The target is a type I restriction endonuclease from Helicobacter: MNSLCEITSSKRIFYSEYVEYGIPFYRSKEIIEFSKGNNPQNELFIDENKYNDIANKFGVPQANDILLTSVGTLGIPYLVPKDKKFYFKDGNLTWFKNFKNITSLFLFYWFKSPQGKEKLDSIAIGSTQQALTIAALKAVNIHLPHTDIIRILNEQLNGIQNKIENNTKQIQNLQAMRDMLLKAIFA

The starting design is a 67-residue minibinder: MSSFDKGAADLRLARRKLWEIFQIEGNATHDEDKDDLIERIRKLIRELREIAARIDRRAERDAENAN

This is the structural model for those sequences.
């Protein structure tokens, strides 16, 4: 896995740095809700100047990066959407970026596969609250498809994936608007 | 079933097809060669494009009805 992408963590944001309005700051809780097709409730935020400083010094999540839940409810992947500004909590989320030779989609669907789930379970440590370490994730070997298959996947699926994500957001927005209207009418 | 419930169902089907495409080599039998896998992938991509076209037609129809 280490040869396929960079595997790292975010920089720590302290409780005193949370703000009432700003750039979304996601924990594993929010990532789990996104994986269910939901919008999370009671989000945290950081100041835009703090976000920009982190972006300039260290980098921030970019489109097609992956976040993976790595403590507790572990092994849930999140594919970073286009045009989304956010940062995320260290310690419980692992960041996959700068993919080499394969699309991030390949790794995203590998995490969702039975083979990926079994592998992550086999390397998890702990008894009560399990964890995936960055070192263990780097050491995972993933069988790559033939070069011709990789080329087909790279060329033909990105446009379709973007279409699926855009329509998912549209449907989620319409559902949220419907729920708000029903609550207002019947409250 | 509402229109956006049908749209959500098509999106779930499209995601399932994407998942199948990325699993094809891991699910290959010992007697399947590269060209067999490519043909299966091309078939799944055609099916996925049909689902995507259905999604587009529904979105266009919903836009017309909103006007």
């Amino acid at each position: 896995m280490n040869s396929l992408c960079e595997i790292t963590s975010s920089k720590r944001i302290f409780y005193s740095e949370y703000v009432e309005y700003g750039i979304p700051f996601y924990r594993s809780k929010e990532i789990i809700e996104f994986s269910k097709g939901n919008n999370p409730q009671n989000e945290l935020f950081i100041d835009e100047n703090k976000y920009n400083d982190i972006a300039n010094k260290f980098g921030v999540p970019q489109a097609n990066d992956i976040l993976l839940t790595s403590v507790g409810t572990l092994g849930i992947p999140y594919l970073v959407p286009k045009d989304k500004k956010f940062y995320f909590k260290d310690g419980n989320l692992t960041w996959f970026k700068n993919f080499k030779n394969i699309t991030s989609l390949f790794l995203f669907y590998w995490f969702k596969s039975p083979q990926g789930k079994e592998k992550l379970d086999s390397i998890a440590i702990g008894s009560t609250q399990q964890a995936l370490t960055i070192a263990a994730l780097k050491a995972v070997n993933i069988h790559l498809p033939h070069t011709d298959i990789i080329r087909i996947l790279n060329e033909q699926l990105n446009g379709i994936q973007n279409k699926i994500e855009n329509n998912t957001k549209q449907i989620q927005n319409l559902q949220a608007m419907r729920d708000m209207l029903l609550k207002a009418i019947f409250a | 079933m509402s229109s956006f419930d049908k749209g959500a169902a098509d999106l779930r089907l499209a995601r399932r097809k994407l998942w199948e495409i990325f699993q094809i080599e891991g699910n290959a039998t010992h007697d399947e060669d590269k060209d067999d896998l490519i043909e299966r992938i091309r078939k799944l991509i055609r099916e996925l494009r049909e689902i995507a076209a259905r999604i587009d037609r529904r979105a266009e129809r919903d836009a017309e009805n909103a006007n």

The site is mostly helical. Target residues I149, I152, L153, L157, I160, I164, I171 and L174 form a long hydrophobic strip bordered by charged D148, K163 and R178. Beside it lie a patch around L105, F106 and Y109 and a loop carrying P145 and H146. The binder lays two helices along this surface. All structures and binding effects here are computed estimates, and none has been tested experimentally.

Each design makes a replacement in the binder and is compared with the baseline, the best design so far.

## Design 1: I55→R

Against the target, the I55→R variant is predicted to perform worse than the baseline. I55, on helix 2, rests against target N167. The arginine variant has no reliable modeled placement, so contacts cannot explain the loss. I55 stays.

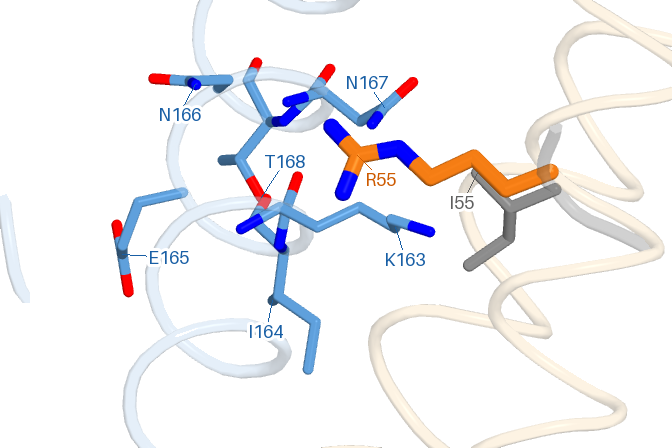
I55→R overlaid on the earlier pose near target K163, I164 and N167, with the old side chain gray, the new one orange and target residues blue. In every panel, a dashed line is a polar contact in that particular model; some don't hold up in repeat predictions, and the text doesn't count them.

## Design 2: L48→R

Predicted affinity decreases following L48→R. On helix 2, L48 covers target I160 in the middle of the strip. The variant's binding position is uncertain, but burying a charge there would plausibly be costly. L48 stays.

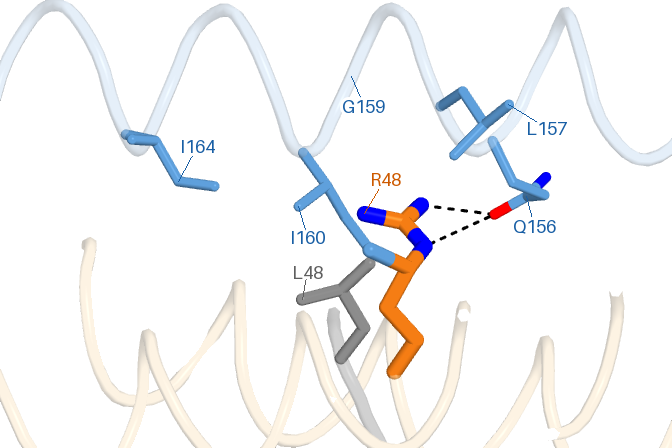
L48→R near target L157, I160 and I164.

## Design 3: G7→T

The binder with G7→T is expected to bind far more avidly than the baseline. G7, on helix 1, hardly reaches target I171, whereas threonine packs against it. Filling that space probably outweighs the packing lost elsewhere, by binder L11, I55 and D56 against target I171, N167 and K163, respectively. This becomes the baseline.

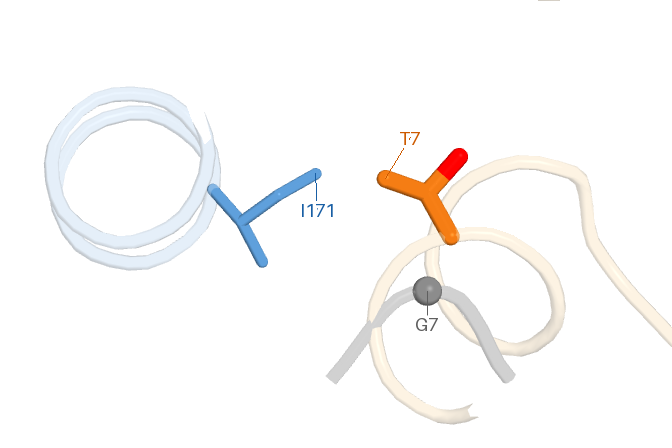
G7→T beside target I171.

## Design 4: W19→E

Versus the baseline, W19→E is predicted to bind about equally well. W19, on helix 1, spreads over target Y109, K112, S113 and P114. Glutamate keeps the Y109 contact and forms a salt bridge with K112. Meanwhile, binder Q23 gains packing against target S113, and binder E25 loses it against target I149. The changes seem to cancel, and the baseline stands.

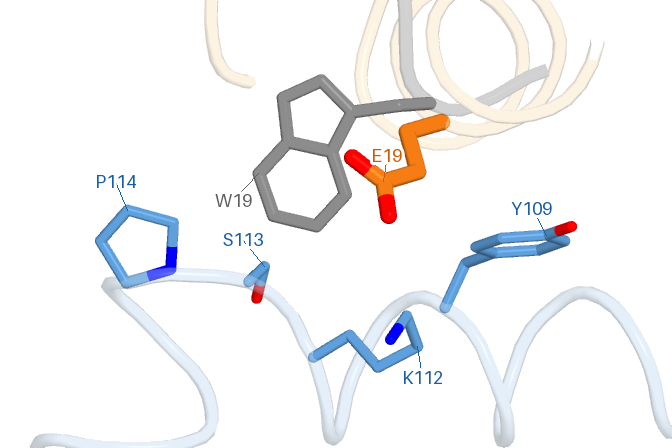
W19→E with target Y109, K112, S113 and P114.

## Design 5: L48→S

The L48→S variant performs far worse than the baseline in the predictions. Leucine's contact with target I160 has no trustworthy counterpart to inspect, because the variant cannot be placed with confidence. With both a long charged residue and a small polar one losing ground, this position likely needs hydrophobic bulk. L48 is retained.

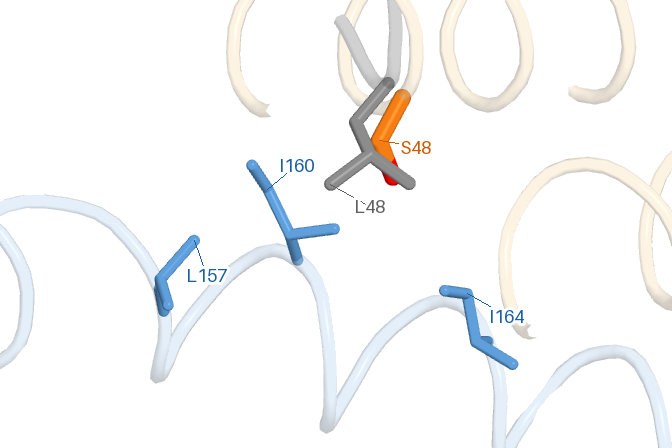
L48→S overlaid on the earlier pose near target L157, I160 and I164.

## Design 6: W19→A

Computed affinity increases over the baseline following W19→A. Of the tryptophan's contacts, alanine keeps only target Y109, while binder Q23 gains a hydrogen bond to the Y109 backbone and packing against target S113. Removing the large ring may let Q23 settle closer. Glutamate also removes the ring but does not bring this hydrogen bond, which could explain the difference. A19 is carried forward.

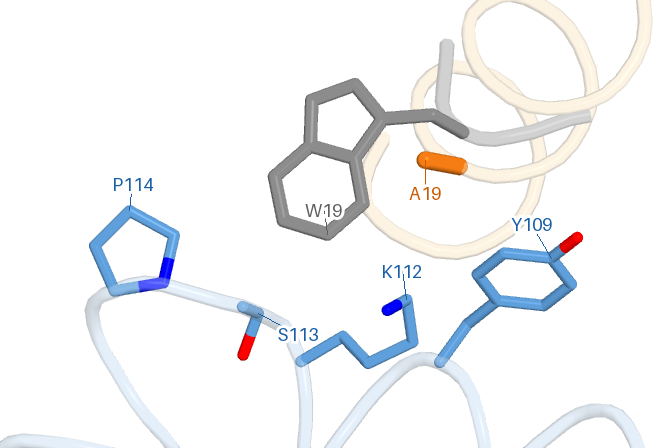
W19→A with target Y109, K112, S113 and P114.

## Design 7: R49→H

With R49→H, the binder is expected to bind about as avidly as the baseline. R49, on helix 2, only grazes target Q156 and I160. Histidine sits more fully against I160, apparently for little net benefit, so R49 stays.

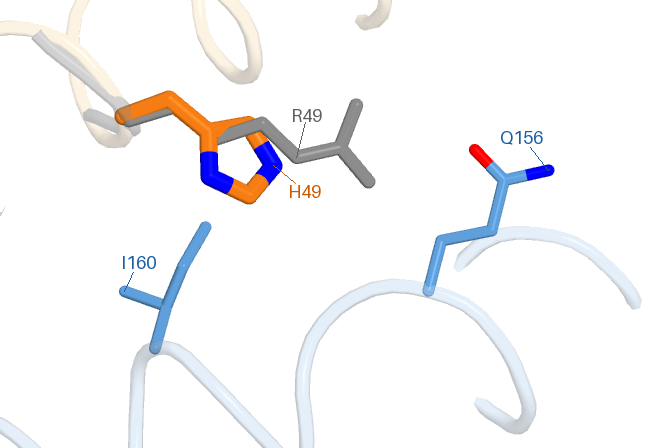
R49→H beside target Q156 and I160.

## Design 8: R15→V

Versus the baseline, R15→V is predicted to bind far worse. R15 reaches from helix 1 to hydrogen bond with target T168. Valine's side chain cannot make that bond and merely brushes target Y109 and I164, so it seems to offer little in exchange. R15 stays.

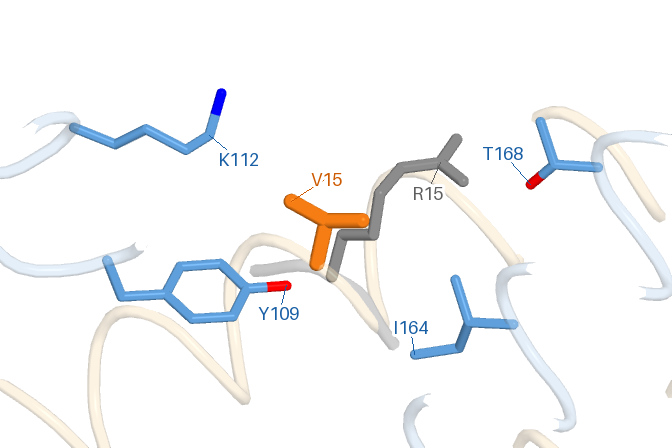
R15→V among target Y109, I164 and T168.

## Design 9: F4→E

The F4→E variant is predicted to perform on par with the baseline. F4, near the start of helix 1, lies against target I171 and L174. Glutamate instead hydrogen bonds to target Q175 and forms a salt bridge with R178. At this end of the strip, polar contacts can apparently stand in for hydrophobic ones. The baseline is unchanged.

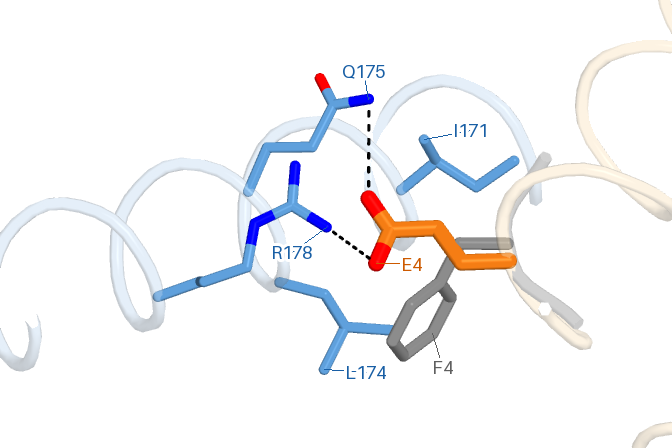
F4→E with target I171, L174, Q175 and R178.

## Design 10: D56→R

Predicted affinity falls far below the baseline following D56→R. D56, on helix 2, forms a salt bridge with target K163. No dependable pose emerges for the variant, but swapping that attraction for repulsion between positive charges is a likely cause. D56 stays.

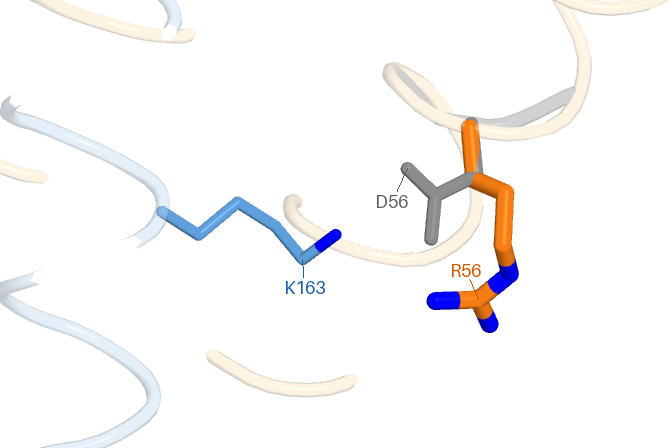
D56→R overlaid on the earlier pose beside target K163.

## Design 11: F4→I

The binder with F4→I is expected to bind more avidly than the baseline. Isoleucine preserves the packing against target I171 and L174 and extends it to Q175, while binder D5 gains a salt bridge with target R178. Whereas glutamate trades packing for a charge pair, this variant has both, which may be its advantage. I4 joins the baseline.

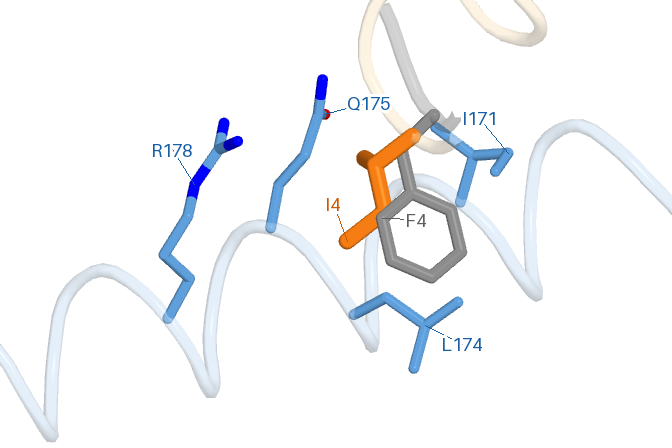
F4→I with target I171, L174, Q175 and R178.

## Design 12: A52→L

Versus the baseline, A52→L is predicted to bind better. A52, on helix 2, contacts target K163. Leucine keeps that contact and also reaches I160, and binder I45 gains packing against target Q156. The longer side chain probably helps by covering more of the hydrophobic strip. L52 is carried forward.

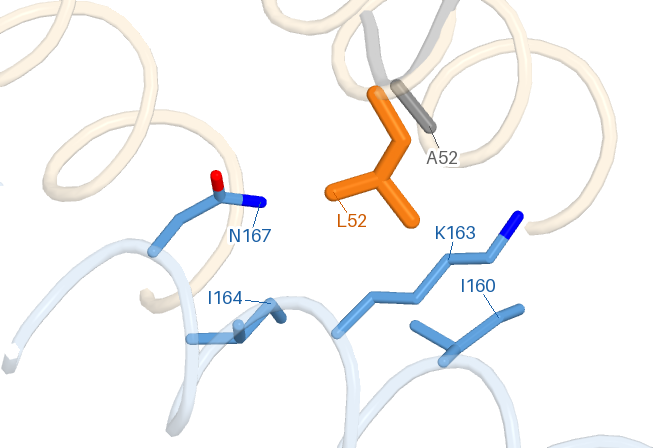
A52→L near target I160, K163 and I164.

## Design 13: Q23→N

The Q23→N variant performs about level with the baseline in the predictions. Q23, on helix 1, hydrogen bonds to the target's Y109 backbone and leans on S113. Asparagine, a methylene shorter, only skims both. The contacts do not explain why this costs so little, and the result cautions against crediting Q23 alone for the gain from W19→A. Q23 stays.

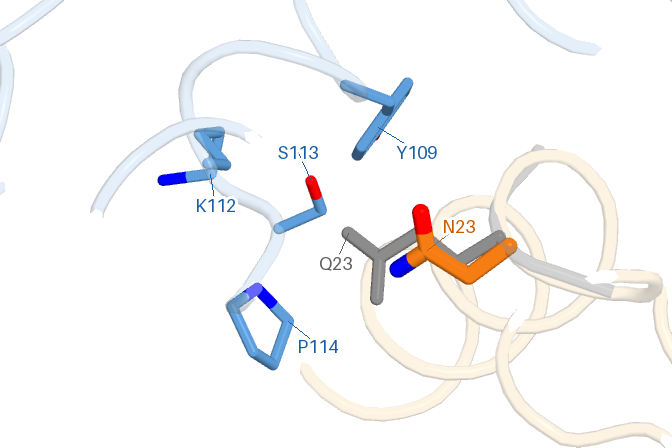
Q23→N near target Y109 and S113.

## Design 14: R15→V

Computed affinity drops sharply following R15→V, this time on the baseline carrying I4 and L52. Valine removes the group that hydrogen bonds to target T168, and the variant cannot be reliably positioned. The added packing elsewhere does not appear to make arginine dispensable, so R15 remains.

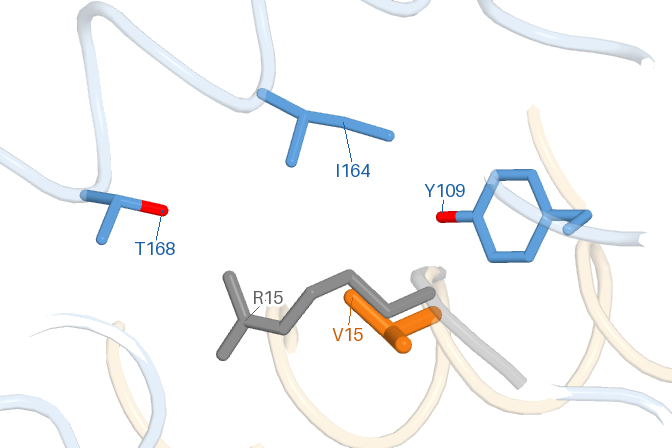
R15→V overlaid on the earlier pose near target Y109, I164 and T168.

## Design 15: A8→N

With A8→N, the binder is expected to bind far less avidly than the baseline. Either residue at this helix 1 position makes only glancing contact with target I171 and Q175, so the local contacts do not explain the drop. Farther along, binder L18 gains contact with target Q161 and binder Q23 loses its bond to the target's Y109 backbone, which may reflect a shifted helix. A8 stays.

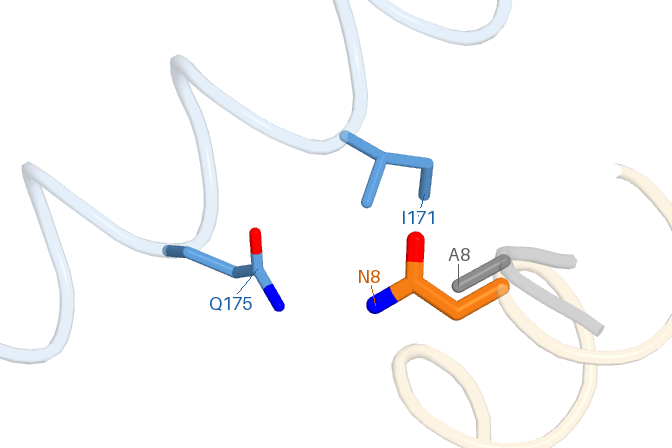
A8→N beside target I171 and Q175.

## Design 16: I38→Y

Versus the baseline, I38→Y is predicted to bind worse. I38, on helix 2, nestles against target I149 and I152. Tyrosine keeps I149 but exchanges I152 for charged D148. Binder K34 loses its packing against D148, and binder Q23 loses its hold on target Y109 and S113, although binder R49 gains a hydrogen bond to target Q156. The ring may be too bulky for this spot, and I38 stays.

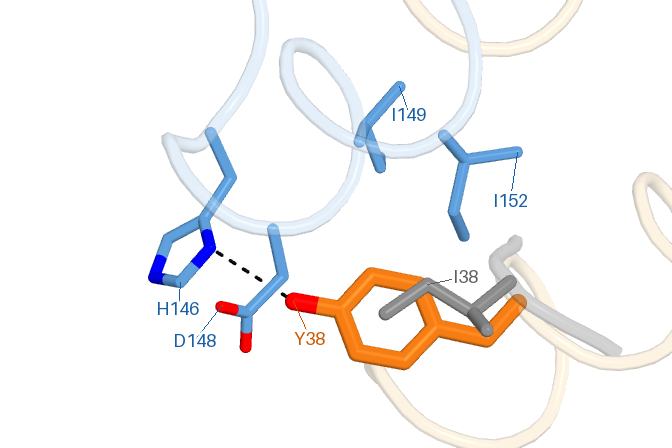
I38→Y near target D148, I149 and I152.

## Design 17: L11→I

The L11→I variant is predicted to perform on par with the baseline. L11, on helix 1, contacts target I164, N167 and T168, while isoleucine contacts N167 and I171. Similar hydrophobic bulk seems to serve equally well when shifted along the strip. L11 is kept.

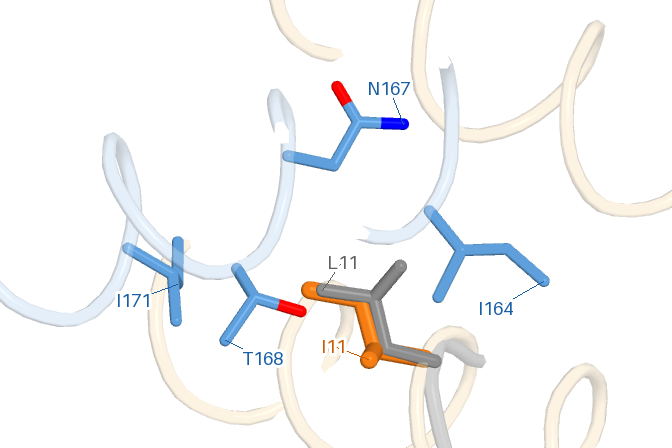
L11→I with target I164, N167, T168 and I171.

## Design 18: E25→H

Predicted affinity is roughly maintained following E25→H. E25, on helix 1, lies against target P145 and I149 and hydrogen bonds to the H146 backbone. Histidine keeps P145 and instead packs against target H143 and bonds to its backbone, while binder N27 gains a hydrogen bond to target Q115. The two ways of engaging the loop appear comparable, and E25 stays.

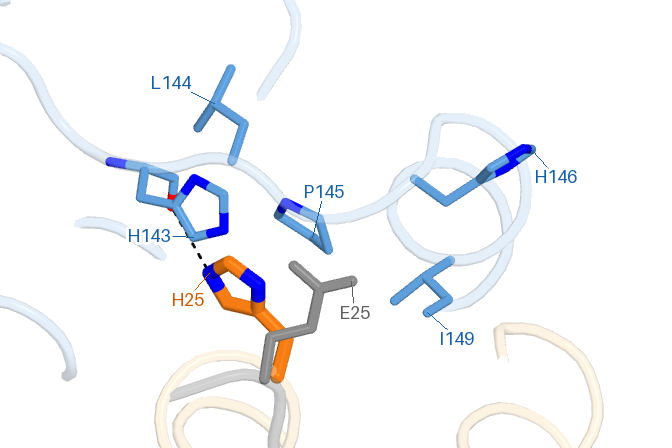
E25→H near target H143, P145, H146 and I149.

## The best design

Design 12, carrying F4→I + G7→T + W19→A + A52→L, ranks best overall and is predicted to bind far better than the start, with a confidently modeled interface.

Its sequence is: MSSIDKTAADLRLARRKLAEIFQIEGNATHDEDKDDLIERIRKLIRELREILARIDRRAERDAENAN

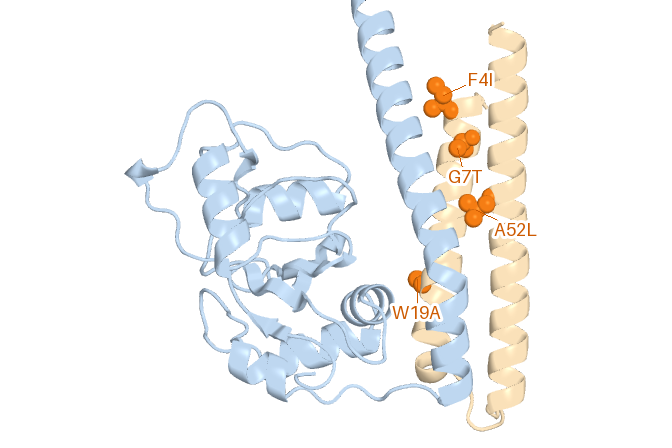
The final complex, with the target pale blue, the binder pale orange and side chains that differ from the start as orange spheres.

## What this target wants

The predictions favor aliphatic packing along the target's hydrophobic strip: binder I4 and T7 at target I171, binder L48 and L52 at target I160, and binder I38 at target I149 and I152. Binder F22 spans the strip and the Y109 patch, though no replacement tests its importance. Beside target Y109, small A19 is preferred to tryptophan or glutamate.

Among the binder's charged residues, the predictions favor keeping R15, which reaches target T168, and D56, although its salt bridge to target K163 is not evident in the final model. Binder positions 11, 23, 25 and 49 tolerate the alternatives tried. The changes to avoid, by the same predictions, are arginine at binder positions 48, 55 or 56, serine at 48, valine at 15, asparagine at 8, tyrosine at 38 and a return to glycine at 7.